The binder covers a surface of short strands, loops and a little helix, where charged side chains border a hydrophobic patch. This surface belongs to a PRC-barrel domain-containing protein from Clostridia, and the binder is an antibody Fv. All structures and binding effects here are a model's predictions, presumably reasonable, and none is measured.

Target: MEDRGLDFKHKEVVNINDGKRLGFVQDVCADLESGKITSIIVPGRNNKFLSLFSDNNDIVIPWEHIHCIGEDLILVKI

Starting antibody: VH: QVQLVQSGGGVVQPGRSLKLSCLASGYTFTDYRMNWVKQRPGRGLEWIGRIRPENGRLHYNQDFKDRFTISRDKSKNTLYLQMNSLRPEDTAVYYCARIDGFSISDWGQGTLVTVSS VL: DIQMTQSPSTLSASVGDRVTITCKASENIHMAASWYQQKPGKAPKLLIYGGSNLETGVPSRFSGSGSGTDFTLTISSLQPDDFATYYCGQYFVSPTTFGQGTKVEVK

Predicted structure:
Amino acid sequence: MEDRGLDFKHKEVVNINDGKRLGFVQDVCADLESGKITSIIVPGRNNKFLSLFSDNNDIVIPWEHIHCIGEDLILVKI
Amino acid sequence: QVQLVQSGGGVVQPGRSLKLSCLASGYTFTDYRMNWVKQRPGRGLEWIGRIRPENGRLHYNQDFKDRFTISRDKSKNTLYLQMNSLRPEDTAVYYCARIDGFSISDWGQGTLVTVSS
Amino acid sequence: DIQMTQSPSTLSASVGDRVTITCKASENIHMAASWYQQKPGKAPKLLIYGGSNLETGVPSRFSGSGSGTDFTLTISSLQPDDFATYYCGQYFVSPTTFGQGTKVEVK
Repeated sequence: MEDRGLDFKHKEVVNINDGKRLGFVQDVCADLESGKITSIIVPGRNNKFLSLFSDNNDIVIPWEHIHCIGEDLILVKI
Repeated sequence: QVQLVQSGGGVVQPGRSLKLSCLASGYTFTDYRMNWVKQRPGRGLEWIGRIRPENGRLHYNQDFKDRFTISRDKSKNTLYLQMNSLRPEDTAVYYCARIDGFSISDWGQGTLVTVSS
Repeated sequence: DIQMTQSPSTLSASVGDRVTITCKASENIHMAASWYQQKPGKAPKLLIYGGSNLETGVPSRFSGSGSGTDFTLTISSLQPDDFATYYCGQYFVSPTTFGQGTKVEVK
């Protein structure tokens, strides 16, 4: 079993260009017409100072930036 | 500064149990997965398992799954290793360690467990 | 399980030497290799993550290279502080696995 929708939230996203974690998957976006996943959403590592002035630091990673989806990791190129 | 301070080791007889502790500080405990790693004297590193403290999701090395249990207390920022039915081959230094992406970024000082009659 | 095979197991070197340690993964792990240094009685210390990225505070004489299955740790000019045991590791799939170690000792 490769992946079942909700299993994405258990996976950690790592940028292979710098080896740094982006965080755990928070949500996915899909095109309801086609049913295809278009992006994954990771919570931002936000500037604590700026969080007093804004309410959304989520990182949206388009599907084309995903290099590999593993059991516990999603590798992205950003 | 990330710190992992370990406690709970000692000398025990075969067949007994021991619970190791690892107190984490300097970061948001629930943001990072954590490992336990075993090192027998004069031997290499052997992964025991890992936990995501946020939700308690666990992965074990099958060699340890039947006798060792990983847990955490989010309110105390503490990771635990419960070791049951201890054997002489469990004599080792046990490390807790924080996982950051592709690597183990921070290691505790190690806890010596000696299983001896 | 992914096996990590280090070469050599032991390496004799002098201060100033260029030291190269290799690690081969039994399957593609992309850039998901890391290198650790361990001195007797001490915990391992991360040197290199993501194949080639130098951890903060690690001297620039250390470098890592490779991707896929073949990875290399290089010490460009060995210093007295560098006599230690070195491990590669992978955290790409469970179980997490380490190489068997390479002891770098005085020639």

Numbering runs sequentially along each chain. Each step is compared with the reference, the best design so far, which changes only when replacements are carried forward.

## Step 1: Both chains

What happens with heavy-chain Arg52His and Gly101Asn plus light-chain Asn53Ser and Phe92Ser? Predicted affinity falls sharply. No reliable pose emerges, so the new contacts are unknown. Previously, heavy-chain Arg52 hydrogen-bonded to the target's Lys9 backbone and light-chain Phe92 rested on its Leu75, but no single replacement can be blamed.

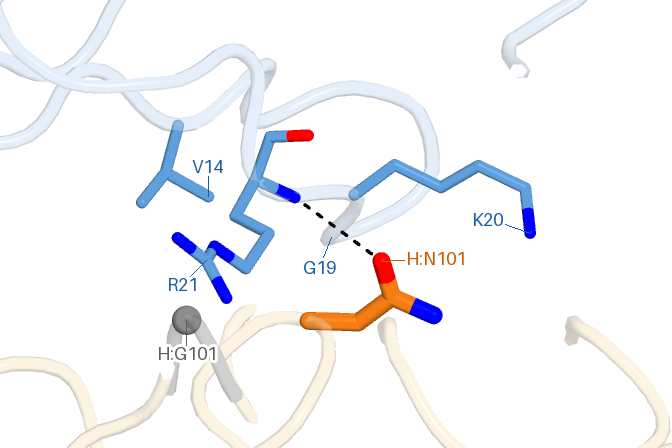
Heavy-chain Gly101Asn near target Gly19, Lys20 and Arg21, with the old side chain gray, the new orange and target residues blue. Here and below, any dashes link polar atoms that lie close in one sampled model; some don't hold up in repeat predictions, and the text doesn't count them.

## Step 2: A framework tyrosine

How does light-chain Tyr49Glu fare? It is predicted to weaken binding. The tyrosine lies against target Gly19 and Lys20 and hydrogen-bonds to the lysine, while glutamate only grazes Asp18 and Gly19. A complementary charge apparently cannot substitute for the ring's reach and fit.

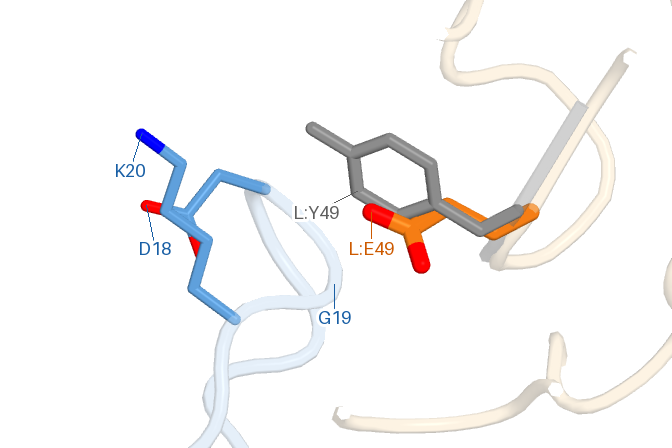
Light-chain Tyr49Glu beside target Asp18, Gly19 and Lys20.

## Step 3: Around CDR-H1

What about heavy-chain Asp31Glu, Tyr32Asn and Arg57Met with light-chain Tyr91Ile? Predicted binding is essentially unchanged. Glu31 keeps a backbone hydrogen bond to target Arg21, and Met57 still meets target His10. Asn32 loses most of the ring's contact with Arg21, while light-chain Phe92 gains target Leu73.

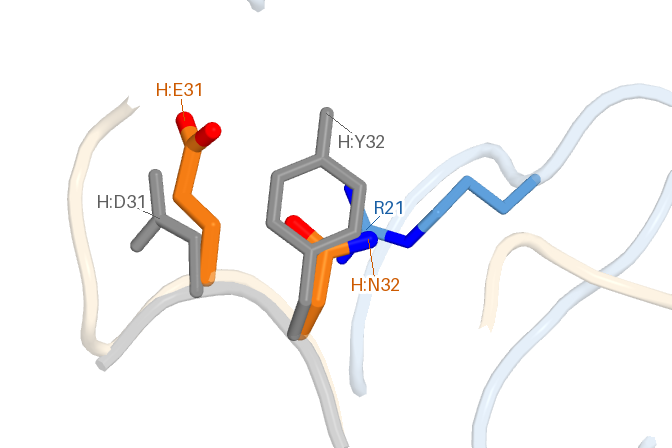
Heavy-chain Asp31Glu and Tyr32Asn beside target Arg21.

## Step 4: Aromatics and a charge

What follows from heavy-chain Tyr32Leu, Arg52Lys and Phe102Tyr with light-chain Tyr49Trp? A much weaker binder is expected. All four original residues touch the target, with Phe102 in CDR-H3 covering its hydrophobic Val14, Ile16, Leu73 and Leu75. Without a dependable new pose, contacts cannot explain the loss.

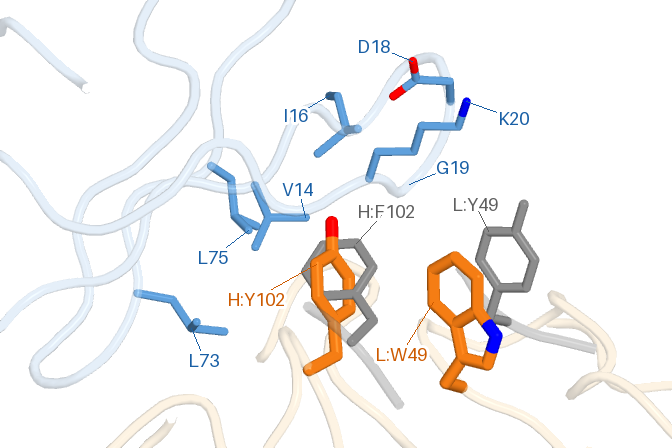
Heavy-chain Phe102Tyr and light-chain Tyr49Trp near target Val14, Ile16, Lys20 and Leu75.

## Step 5: A CDR-H1 arginine

What does heavy-chain Arg33Asn do? Predicted affinity holds about level. The salt bridge to target Glu12 disappears, but contact with Phe24 survives. Heavy-chain Arg57 forms a new bridge to target Asp7, which may compensate.

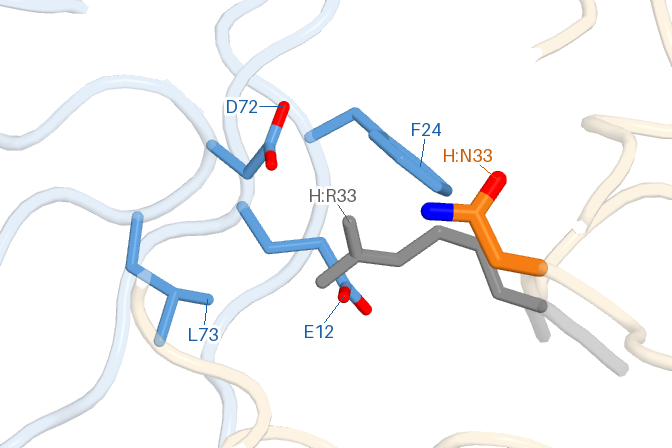
Heavy-chain Arg33Asn near target Glu12 and Phe24.

## Step 6: Along the lysine and arginine

Where does heavy-chain Tyr32Arg lead, alongside light-chain Tyr49Gln, Asn53Thr and Tyr91Phe? Predicted binding is reduced. Arg32 puts positive charge beside target Arg21, while Gln49 and Thr53 scarcely reach the target's Asp18 to Lys20 stretch. These changes seem to outweigh new salt bridges from heavy-chain Arg57 to target Glu71 and Asp72.

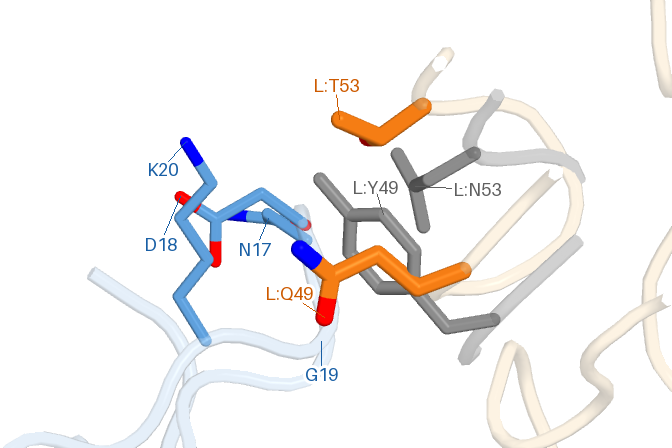
Light-chain Tyr49Gln and Asn53Thr beside target Asp18, Gly19 and Lys20.

## Step 7: Two arginines and CDR-L3

And heavy-chain Arg33Thr and Arg57Asp with light-chain Tyr91Phe and Phe92Leu? Predicted affinity falls. Thr33 gives up both the bridge to target Glu12 and close contact with Phe24, and light-chain Tyr49 slips off target Gly19. Asp57 hydrogen-bonds to target His10 and Leu92 adds target Leu73, apparently too little in return.

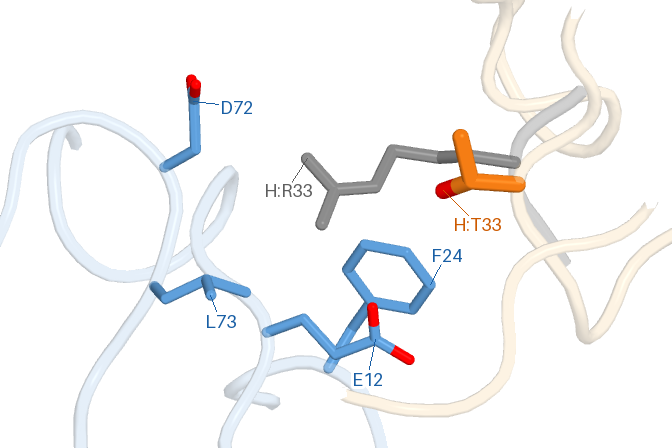
Heavy-chain Arg33Thr near target Glu12 and Phe24.

## Step 8: A CDR-H2 arginine

What does heavy-chain Arg52Leu change? It is predicted to weaken binding. Leucine still sits against target Phe24 but cannot donate the hydrogen bond to the Lys9 backbone. Contact with Phe24 alone is probably insufficient here.

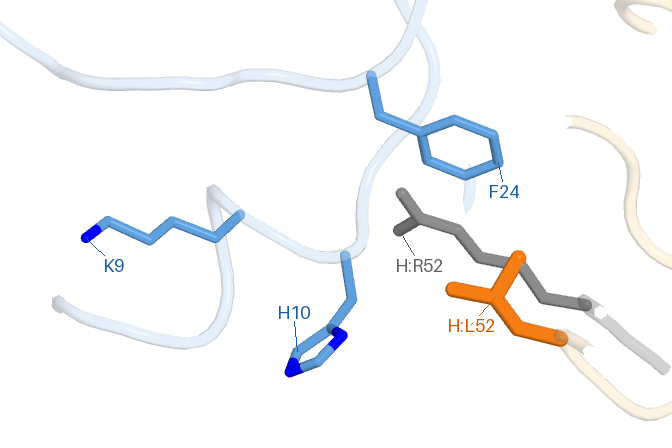
Heavy-chain Arg52Leu beside target Lys9, His10 and Phe24.

## Step 9: A CDR-H2 pair

How do heavy-chain Arg50Met, Arg52Gln and Asp100Glu fare with light-chain Ser94Leu? The design is expected to be a weaker binder. Met50 forfeits the salt bridge to target Asp72, and Gln52 misses the Lys9 backbone. Glu100 and Leu94 add nothing, so two polar links go unreplaced.

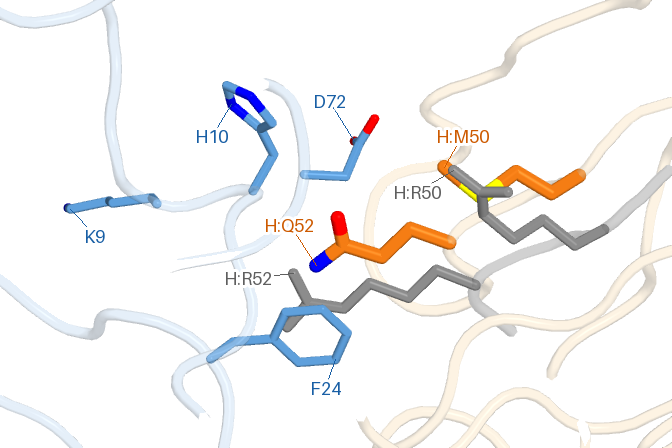
Heavy-chain Arg52Gln and Arg50Met near target Lys9, Phe24 and Asp72.

## Step 10: Histidines and a hydroxyl

What comes of heavy-chain Tyr32His, Asn55Asp and Asp100His with light-chain Tyr49Phe? Predicted binding is reduced. Both histidines stay against target Arg21, and Asp55 gains a hydrogen bond to His10. However, Phe49, lacking the hydroxyl, loses target Lys20, and heavy-chain Phe102 loses Leu73. Either could contribute.

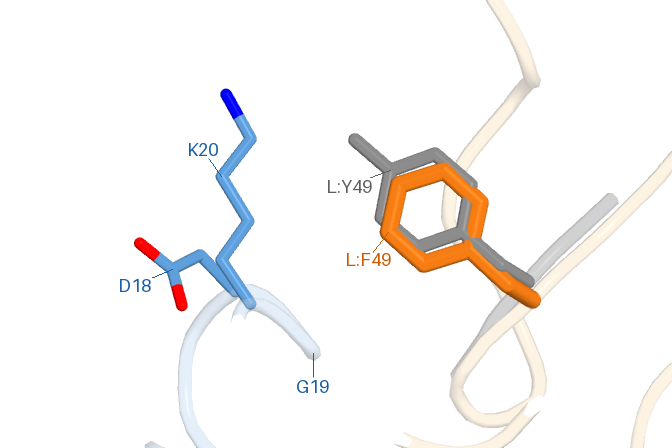
Light-chain Tyr49Phe beside target Asp18, Gly19 and Lys20.

## Step 11: Facing an aspartate

What happens with heavy-chain Arg50Tyr? Predicted affinity rises. The salt bridge to target Asp72 becomes a hydrogen bond plus close packing, and heavy-chain Gly101 gains a backbone hydrogen bond to target Glu12. Tyrosine may satisfy the carboxylate with a snugger fit and less cost in shedding water. It is carried forward into the reference.

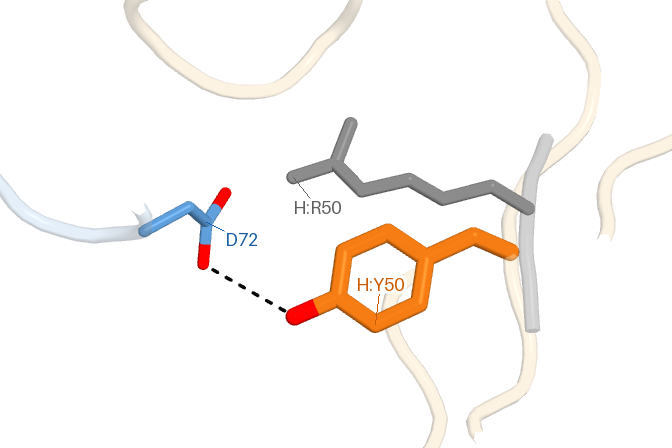
Heavy-chain Arg50Tyr beside target Asp72.

## Step 12: Two tryptophans

What about heavy-chain Arg52Trp and Phe102Trp with light-chain Tyr91Phe and Ser94Asn? Predicted binding is about unchanged. Trp52 loses the target's Lys9 backbone but adds packing on His10, perhaps compensating. Trp102 trades target Leu73 for a hydrogen bond to the Gly19 backbone, and Asn94 preserves serine's bond to Asp72.

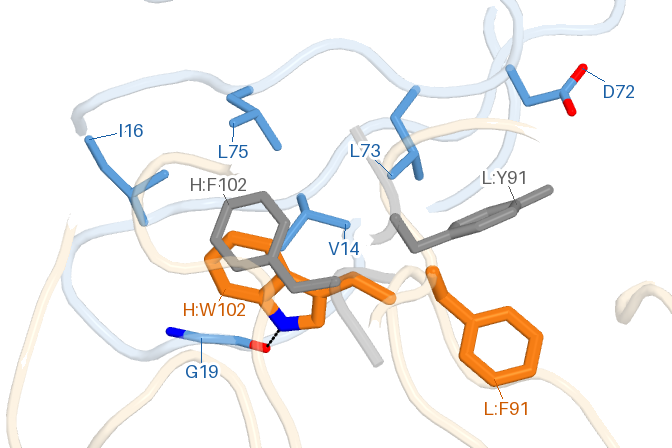
Heavy-chain Phe102Trp and light-chain Tyr91Phe near target Val14, Gly19, Leu73 and Leu75.

## Step 13: Patch and neighboring loop

Where do heavy-chain Phe102Leu and light-chain Met31Ile, Asn53Tyr and Val93Lys take us? They are predicted to strengthen binding. Asn53 hardly reached the target, whereas Tyr53 lies over its Asp18 and Gly19 and hydrogen-bonds to the backbone of Ile16 and Asn17. This plausibly outweighs Leu102 retaining only target Val14, though nothing isolates it. Ile31 keeps target Ile16, and Lys93 stays peripheral. All four join the reference.

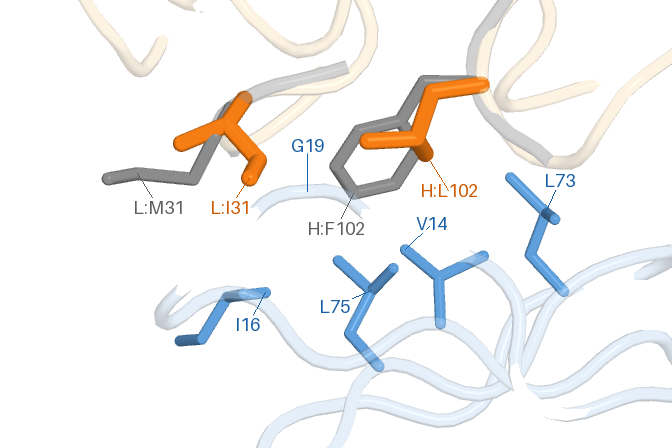
Heavy-chain Phe102Leu and light-chain Met31Ile near target Val14, Ile16 and Leu75.

## Step 14: CDR-H3 and CDR-L1

What follows from heavy-chain Ile99Thr and Gly101Asn with light-chain His30Asp and Ala32Val? Predicted binding is improved. Asn101 exchanges glycine's bond to target Glu12 for packing on Lys20 and a hydrogen bond to the Arg21 backbone. Asp30 hydrogen-bonds to target His67, Val32 reaches Leu75, and heavy-chain Asp100 no longer crowds the like-charged Glu12. The credit cannot be divided, and all four are carried forward. Gly101Asn also appeared in step 1, so its companions evidently matter.

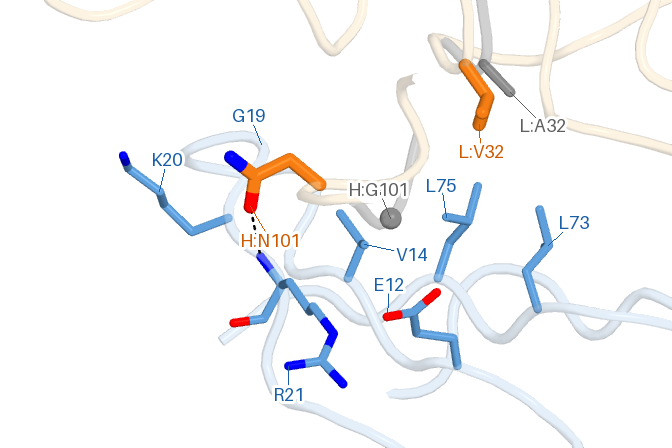
Heavy-chain Gly101Asn and light-chain Ala32Val near target Lys20, Arg21 and Leu75.

## Step 15: Across the interface

How do heavy-chain Asp31Leu, Arg52Tyr and Leu102Thr fare with light-chain Ser94His? Predicted affinity falls steeply. Tyr52 loses the target's Lys9 backbone. Leu102 now spans target Glu12, Val14 and Leu73, but the smaller, polar threonine keeps only Val14. His94 adds contacts with target Glu71 and Asp72, while heavy-chain His59 loses its bond to Asp72. The contacts only partly explain so large a drop.

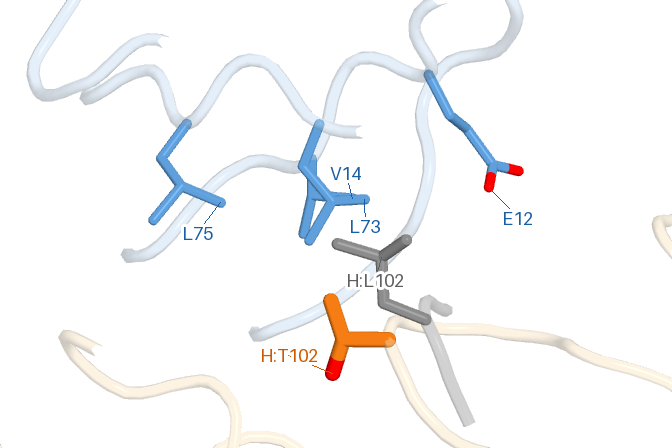
Heavy-chain Leu102Thr near target Glu12, Val14 and Leu73.

## Step 16: Earlier residues and a lysine

What if heavy-chain Tyr50Arg and Asn101Gly accompany light-chain Asp30His and Tyr53Lys? A weaker binder is expected. The three reversions restore the salt bridge to target Asp72 but give up packing there, along with hydrogen bonds to Arg21 and His67. Lys53 holds the target's Ile16 backbone but loses Asn17, and light-chain Tyr49 loses its bond to Lys20. The thinner hydrogen-bond network is a likely cause.

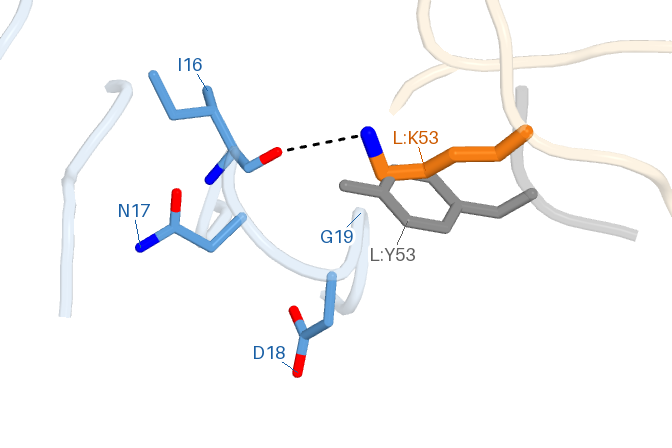
Light-chain Tyr53Lys beside target Ile16, Asn17, Asp18 and Gly19.

## Step 17: Light-chain charges

What do heavy-chain Asp31Leu and Arg52Gln bring with light-chain Tyr53Glu and Tyr91Arg? Predicted binding is reduced. Glu53 loses both hydrogen bonds to the target's backbone and sits against the acidic Asp18, while Gln52 again misses Lys9. Arg91's new salt bridge to target Glu12 seems insufficient to offset this.

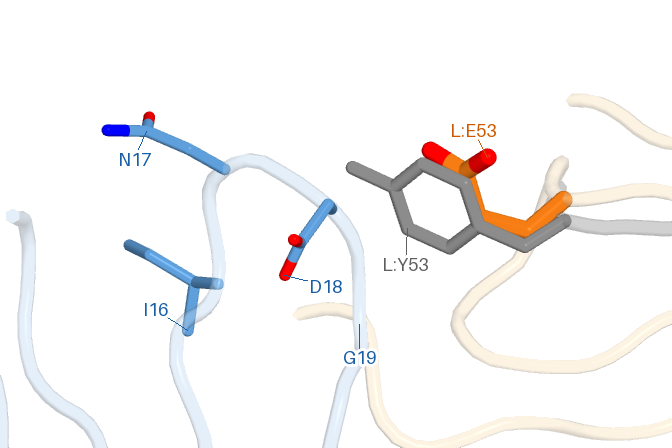
Light-chain Tyr53Glu beside target Ile16, Asn17, Asp18 and Gly19.

## What this target wants

The best design comes from step 14 and is expected to be a much stronger binder than the start, with a confidently modelled interface. It carries heavy-chain Arg50Tyr, Ile99Thr, Gly101Asn and Phe102Leu, and light-chain His30Asp, Met31Ile, Ala32Val, Asn53Tyr and Val93Lys.

Final antibody: VH: QVQLVQSGGGVVQPGRSLKLSCLASGYTFTDYRMNWVKQRPGRGLEWIGYIRPENGRLHYNQDFKDRFTISRDKSKNTLYLQMNSLRPEDTAVYYCARTDNLSISDWGQGTLVTVSS VL: DIQMTQSPSTLSASVGDRVTITCKASENIDIVASWYQQKPGKAPKLLIYGGSYLETGVPSRFSGSGSGTDFTLTISSLQPDDFATYYCGQYFKSPTTFGQGTKVEVK

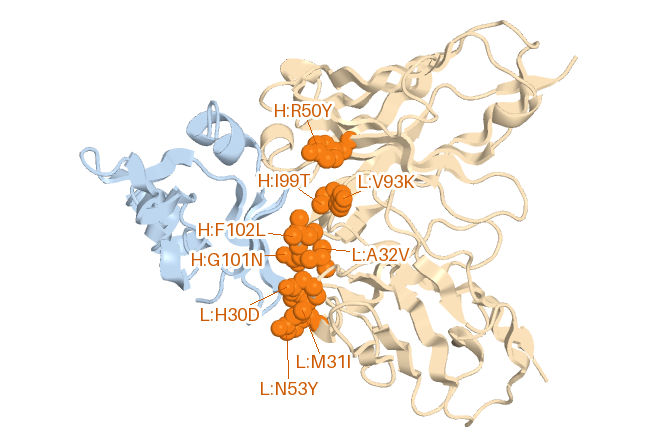
The final complex, target pale blue and binder pale orange, with side chains that differ from the start as orange spheres.

The predictions favor side chains that both pack and hydrogen-bond. Single replacements support heavy-chain Tyr50 at target Asp72, heavy-chain Arg52 at the Lys9 backbone and Phe24, and light-chain Tyr49 at Gly19 and Lys20. Grouped replacements suggest light-chain Tyr53 on the target's Ile16 to Gly19 turn, heavy-chain Asn101 at the Arg21 backbone, and light-chain Asp30 at His67.

For the target's patch of Val14, Ile16, Leu73 and Leu75, they favor nonpolar cover from heavy-chain Leu102 and light-chain Ile31, Val32 and Phe92. They argue against removing light-chain Tyr49's ring or heavy-chain Arg52's bond without compensation and, less firmly, against a small polar residue at heavy-chain 102 or like charges beside target Asp18 and Arg21. They give little reason to pursue salt bridges at the expense of fit.